Q: Which surface of the target does this minibinder cover? The target is a CheY-like receiver from Gammaproteobacteria.

Target: MTLLLIVEDNDMNADMLTRRLRRKGYEIALACDGGEAVTMAQECRPALILMDLSLPVMDGYEATRRIKESGRCDAPIIALTAHALSEDRDKALAAGCDDYETKPVNFPRLLEKIERFLAAS

Starting binder: DRRRRVFSREFRALRRFLRALIAFLERMRRRNRKRNRRAFEAVDSMIQIVSYLLFFAEEELEELQ

The predicted pose of the binder on its target:
Amino acid sequence: MTLLLIVEDNDMNADMLTRRLRRKGYEIALACDGGEAVTMAQECRPALILMDLSLPVMDGYEATRRIKESGRCDAPIIALTAHALSEDRDKALAAGCDDYETKPVNFPRLLEKIERFLAAS
Amino acid sequence: DRRRRVFSREFRALRRFLRALIAFLERMRRRNRKRNRRAFEAVDSMIQIVSYLLFFAEEELEELQ
């Protein structure tokens, strides 16, 4: 069973994603802030990370950068953001995100991206 | 059966309404993005709540099929 890490501080968003992805056969780990995300990425070695960029304390951009720079987790990172401007996309990619999706999440489109990244590995 | 049909029709109507409401709120969020941070955040919070409701309506429709 493939492990996905969801990084999301909003309980409703986390619950929606978790239920939908588990229904597709994924195992889910959940981090509620950027610090947890960095720790869990290293310890659980997920196959892919969904990263909300608007996290408290340590935002998702910083968490992404730390995960990618650590060398301990090679998982693709798909950013989740309420901000859909090209500047927001550029910031996510510059931090090391491999793709991004806007919130509210279009689940079929998100799932297609997840499947593509997992098939490429 | 008749109960399944009644519930399916009601949840399909709810799904349509919630989708329309999200589309409206997304337009409001976009309009306020650079003009009013407080309004942007409030509308974004409403979108999160309505999206959760839509999720449950969709889940119920899948279970009724």

A: It covers a helical face, where target M12 and M16 lie beside R19, R20 and R23, and a neighbouring patch that includes A82, H83, L85 and P104. All structures and binding changes here are computed, with nothing measured at the bench. Each trial edits the best design so far, called the template.

Q: Trial 1 is E26W/R33M/S51Y/F56W. What do those binder residues touch?

A: E26 in helix 1 rests against target P104. R33 in the loop hydrogen-bonds to H83, touches L85 and pairs with D88. S51 and F56 in helix 2 only graze the helical face. Predicted affinity decreases sharply, and no reliable pose emerges. The bulkier aromatics may crowd the interface.

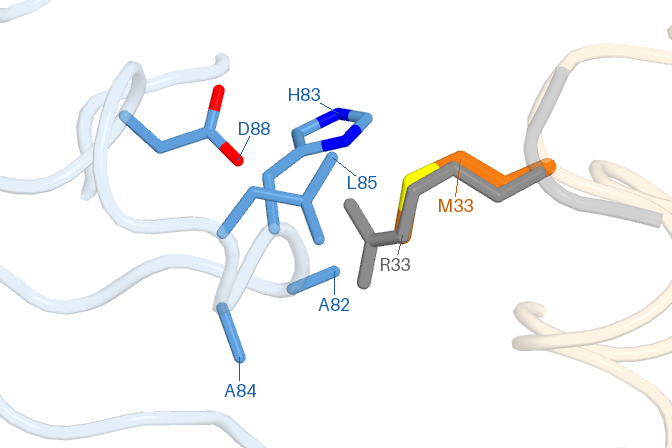
R33M overlaid on the earlier pose, with the old side chain gray, the new one orange, and target residues including H83, L85 and D88 blue. Dashes in these pictures mark polar contacts in a single prediction; the description keeps to bonds found in a majority of the models.

Q: What about trial 2, E26D/R33P?

A: These again replace the partners of target P104 and H83. The modelled interaction gets much weaker, leaving the binder's placement uncertain. Proline cannot donate a hydrogen bond and may distort the loop, while aspartate offers P104 less carbon surface.

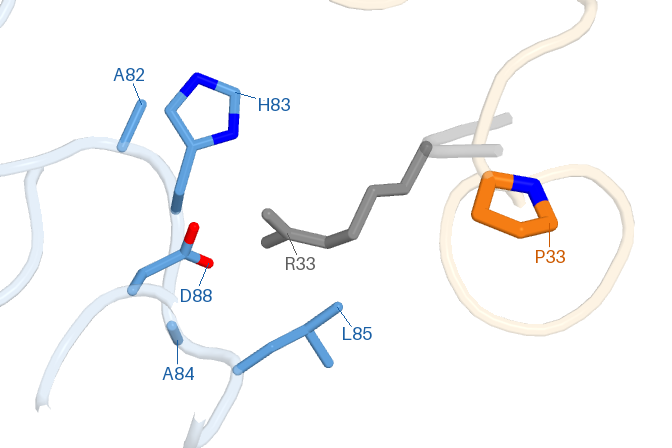
R33P overlaid on the earlier pose near target H83, L85 and D88.

Q: And F40W/Y52F in trial 3?

A: In helix 2, F40 leans on target H83, while Y52 lies over M12 and M16 and hydrogen-bonds to D15. The variant scores below the template, without a dependable pose. Phenylalanine lacks the hydroxyl that bonds to D15, a plausible cost, though neither edit is tested alone.

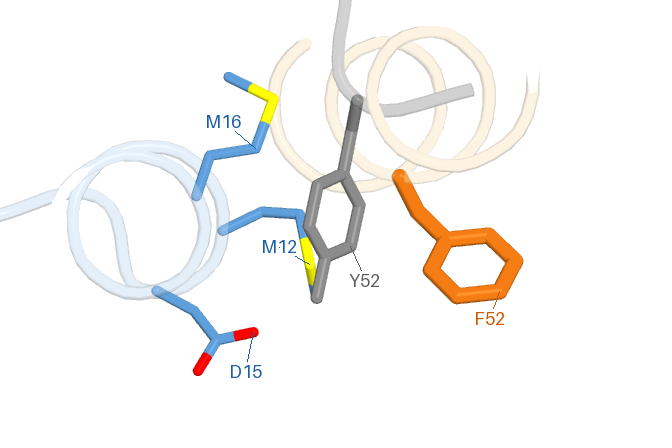
Y52F beside target M12, D15 and M16.

Q: How does trial 4, R33K/E58L, fare?

A: R33 engages target H83 and D88, and E58 in helix 2 forms a salt bridge with R20. The edits are predicted to impair binding severely, and the pose is unresolved. Leucine cannot complement R20's charge, and a positive charge at binder position 33 is not enough to preserve the interface.

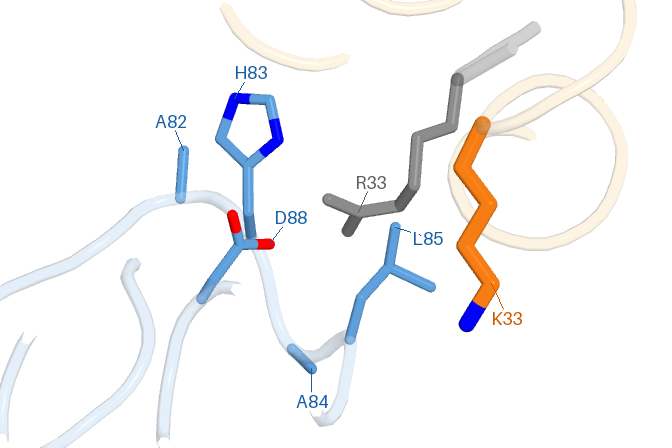
R33K beside target H83, L85 and D88.

Q: Trial 5 brings F40H/Y52V. What happens?

A: F40 meets target H83, and Y52 spans M12, D15 and M16. Predicted affinity decreases steeply, with no trustworthy placement. Valine is probably too short to cover the methionines, and it suits a helix poorly.

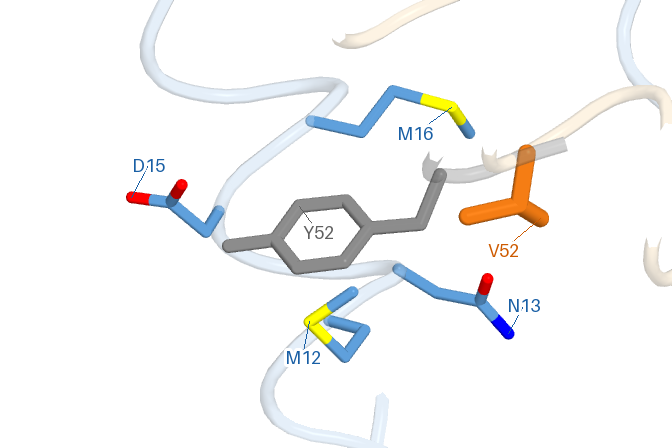
Y52V near target M12, N13, D15 and M16.

Q: What does E26F/R29E do in trial 6?

A: E26 touches target P104, and R29, also in helix 1, hydrogen-bonds to the backbone of K103. This design scores far below the template and has no clear pose. Glutamate cannot replace arginine as a donor to that backbone, which may contribute.

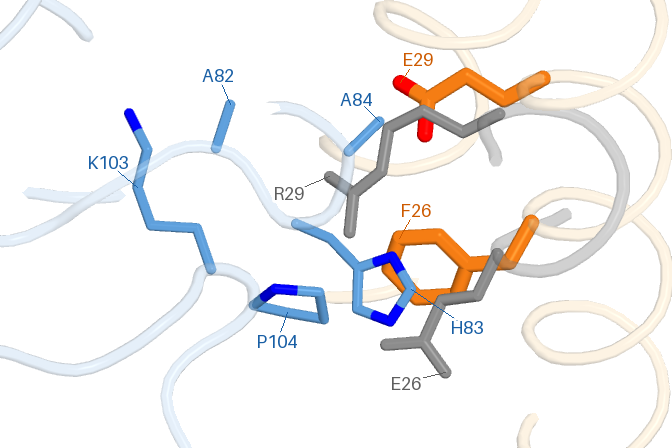
E26F/R29E near target H83, K103 and P104.

Q: Trial 7 is E10A/K34R. Where do those sit?

A: Binder E10, in helix 1, has no lasting target contact, and K34 in the loop just brushes L85 and E87. Predicted affinity increases, and this becomes the template. R34 forms a salt bridge with target E87, and binder R29 now also rests on A82. Arginine's longer reach and broad charged tip probably suit E87. A10 stays off the interface but could help by stabilizing its helix.

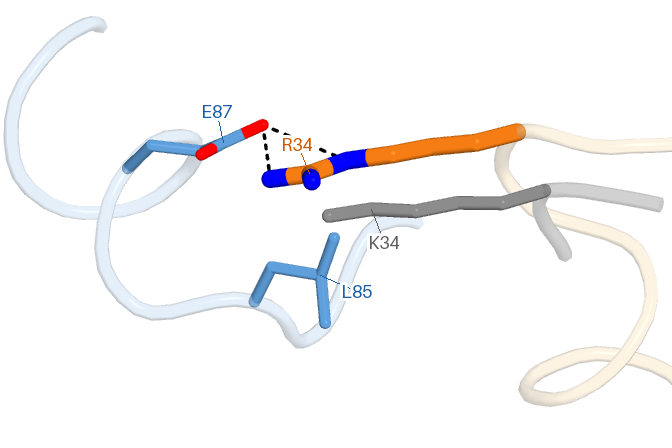
K34R beside target L85 and E87.

Q: And trial 8, R30Y/R34H?

A: R30 in helix 1 has no regular partner, while R34 pairs with target E87. The modelled interaction gets far weaker. The binder adopts a different pose, with Y30 against target S54 and hydrogen-bonded to Y61, and H34 bonded to D59. Histidine, shorter and mostly neutral, probably cannot hold E87, and the new contacts do not compensate.

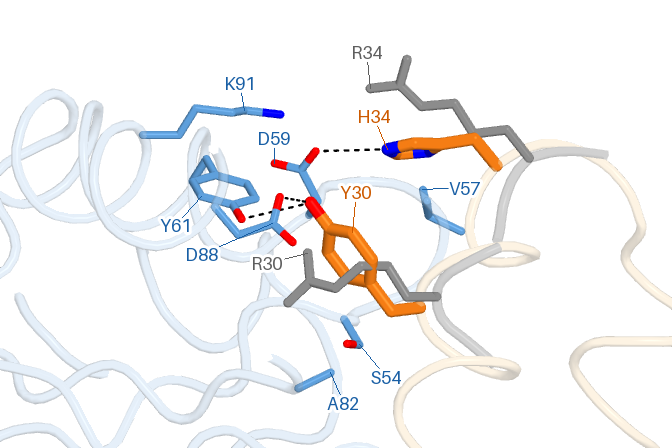
R30Y/R34H near target S54, D59 and Y61, with the old binder overlaid on the variant's pose.

Q: What comes of I47V/F55L/E59K/E62D in trial 9?

A: Along helix 2, I47 contacts target P104, F55 lies across M16, R19 and R20, E59 pairs with R23, and E62 skims that same arginine. The set is predicted to impair binding greatly, and no pose is convincing. Smaller hydrophobic side chains may leave gaps, and lysine would bring positive charge to an arginine-rich patch.

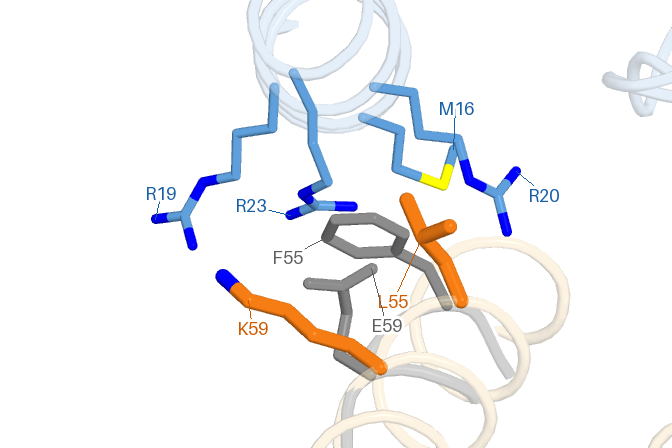
F55L/E59K overlaid on the earlier pose near target M16, R19, R20 and R23.

Q: How about trial 10, F56V/E58R?

A: F56 grazes target R19, and E58 bridges to R20. Predicted affinity decreases markedly, with the placement in doubt. Arginine at binder position 58 likely turns attraction to R20 into repulsion.

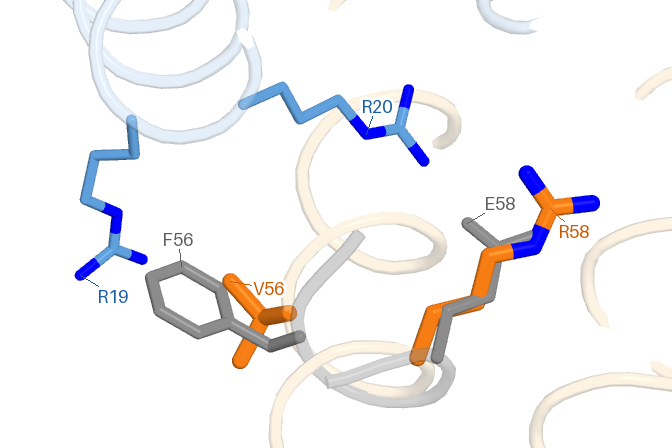
F56V/E58R beside target R19 and R20.

Q: Trial 11 is R30K/E58Y. What is the result?

A: R30 makes no consistent contact, whereas E58 is the partner of target R20. The variant scores far below the template and lacks a reliable pose. Leucine, arginine and tyrosine at position 58 all accompany large losses, suggesting that the acid matters, although each comes with another edit.

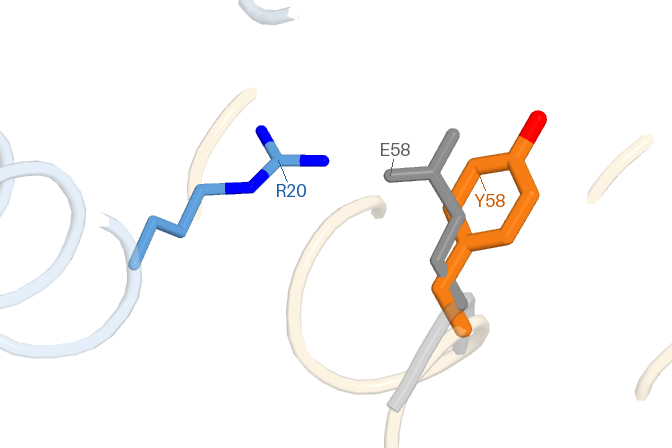
E58Y beside target R20.

Q: What about E26D/R29W/R33Y/D44L in trial 12?

A: E26 meets target P104, R29 meets A82 and K103, and R33 meets H83 and D88. D44 in helix 2 lightly touches A82. The modelled interaction gets much weaker, and new contacts cannot be assigned. Rigid aromatics may fail to reproduce the arginines' hydrogen bonds.

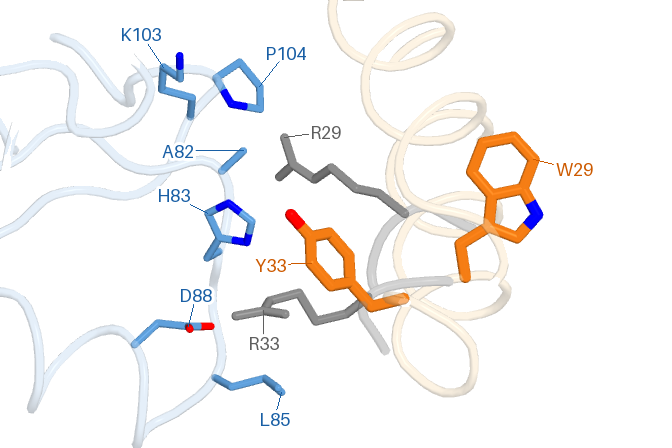
R29W/R33Y overlaid on the earlier pose near target A82, H83, D88 and K103.

Q: And D44Y/E62L in trial 13?

A: D44 and E62 only brush target A82 and R23, respectively. Predicted affinity decreases heavily, with no settled pose. Such faint contacts do not explain the loss.

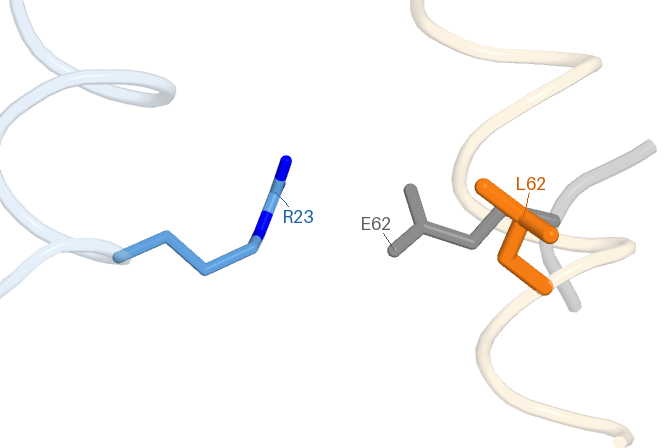
E62L overlaid on the earlier pose near target R23.

Q: Trial 14 combines R33E/F40W. How does it fare?

A: R33 hydrogen-bonds to target H83 and pairs with D88, while F40 sits against A82 and H83. The pair is predicted to improve binding and joins the template. E33 keeps a hydrogen bond to H83 and touches L85, despite lying near the like-charged D88. W40 covers A82 and H83, and binder R34 gains packing against L85.

The D88 salt bridge is therefore dispensable here, and the fit around H83 and L85 may matter more. Neither edit can take sole credit, but the tolerance of W40 casts more suspicion on Y52F in trial 3.

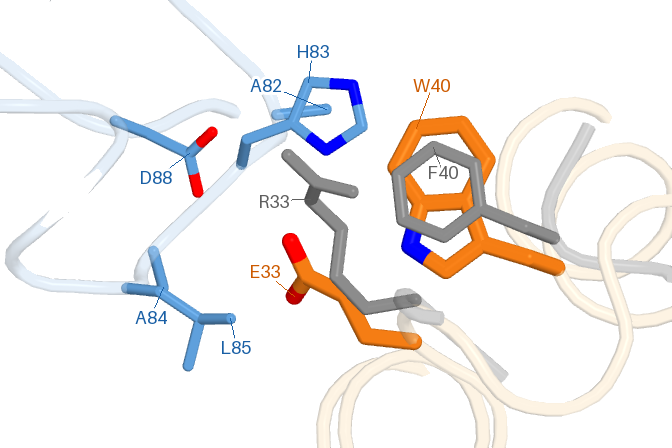
R33E/F40W beside target A82, H83, L85 and D88.

Q: What happens with F24R/E26V/D44N/F56L in trial 15?

A: F24 in helix 1 has no persistent target contact, E26 rests on P104, and D44 and F56 skim A82 and R19, respectively. The design scores above the template and replaces it. The new residues make essentially the same contacts, so the cause is unclear. Valine may give P104's ring a compact, nonpolar neighbour, but any of the edits could contribute.

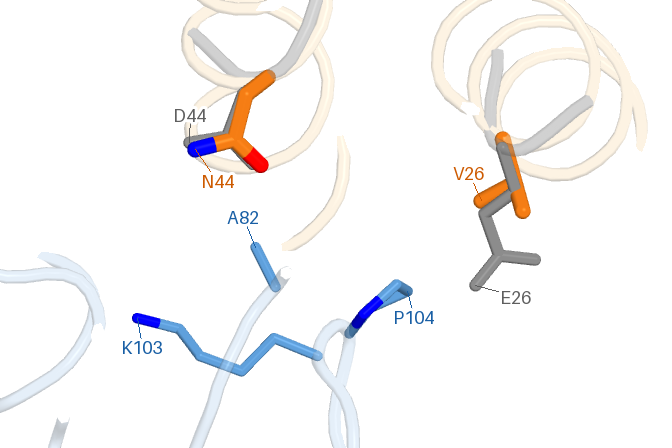
E26V/D44N near target A82, K103 and P104.

Q: And trial 16, I49M/F55L?

A: I49 in helix 2 touches target M12, and F55 spans M16, R19 and R20. The modelled interaction gets far weaker. M49 still meets M12, and binder S51 gains contact with M16, but L55 reaches only M16 and R20. Losing R19 suggests that the broad ring covers the arginine stems better. That agrees with trial 9, though F55L is never isolated.

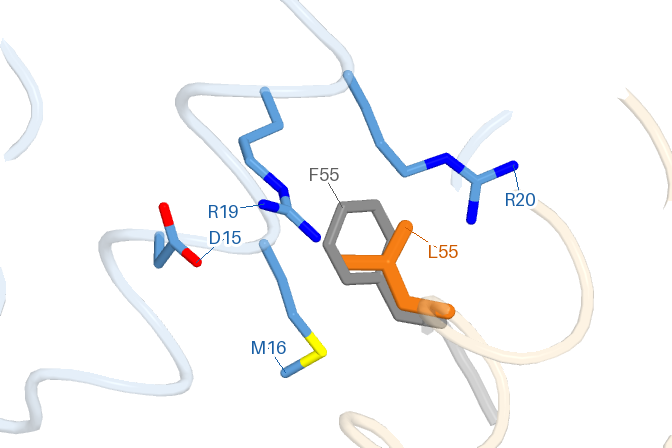
F55L beside target D15, M16, R19 and R20.

Q: Which design is best overall?

A: The one from trial 15, which scores far above the start and carries E10A/F24R/E26V/R33E/K34R/F40W/D44N/F56L.

Final binder: DRRRRVFSRAFRALRRFLRALIARLVRMRRRNERRNRRAWEAVNSMIQIVSYLLFLAEEELEELQ

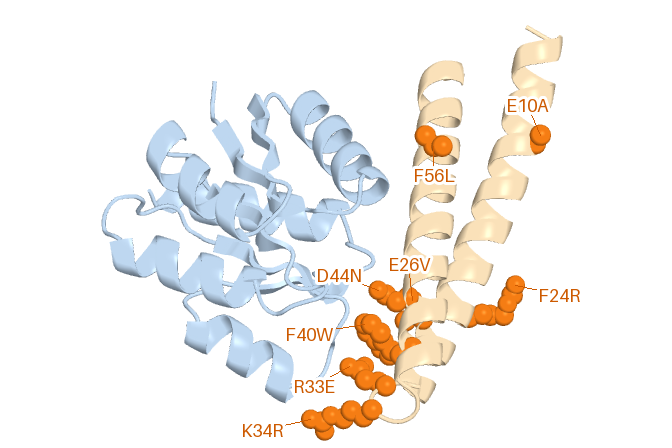
The final complex, with the target pale blue, the binder pale orange and side chains that differ from the start as orange spheres.

Q: What does this target want from a binder?

A: On the helical face, the predictions favor aromatics flanked by polar partners. Binder Y52 covers M12 and bonds to D15, while F55 spans M16, R19 and R20. Binder acids E58 and E59 pair with the target's arginines, I49 meets M12, and Q48, never edited, bonds to N10 and N13.

On the neighbouring patch, they favor aliphatic V26 and I47 against target P104, a donor such as R29 for the K103 backbone, and W40 over A82 and H83. In the binder's loop, they favor a hydrogen bond from position 33 to H83 and an arginine at 34 for E87.

Because the edits come in groups, the warnings are inferences. The predictions disfavor shrinking binder Y52 or F55, removing the acids that face the target's arginines, putting proline in the loop, and giving up R29 or the salt bridge from R34.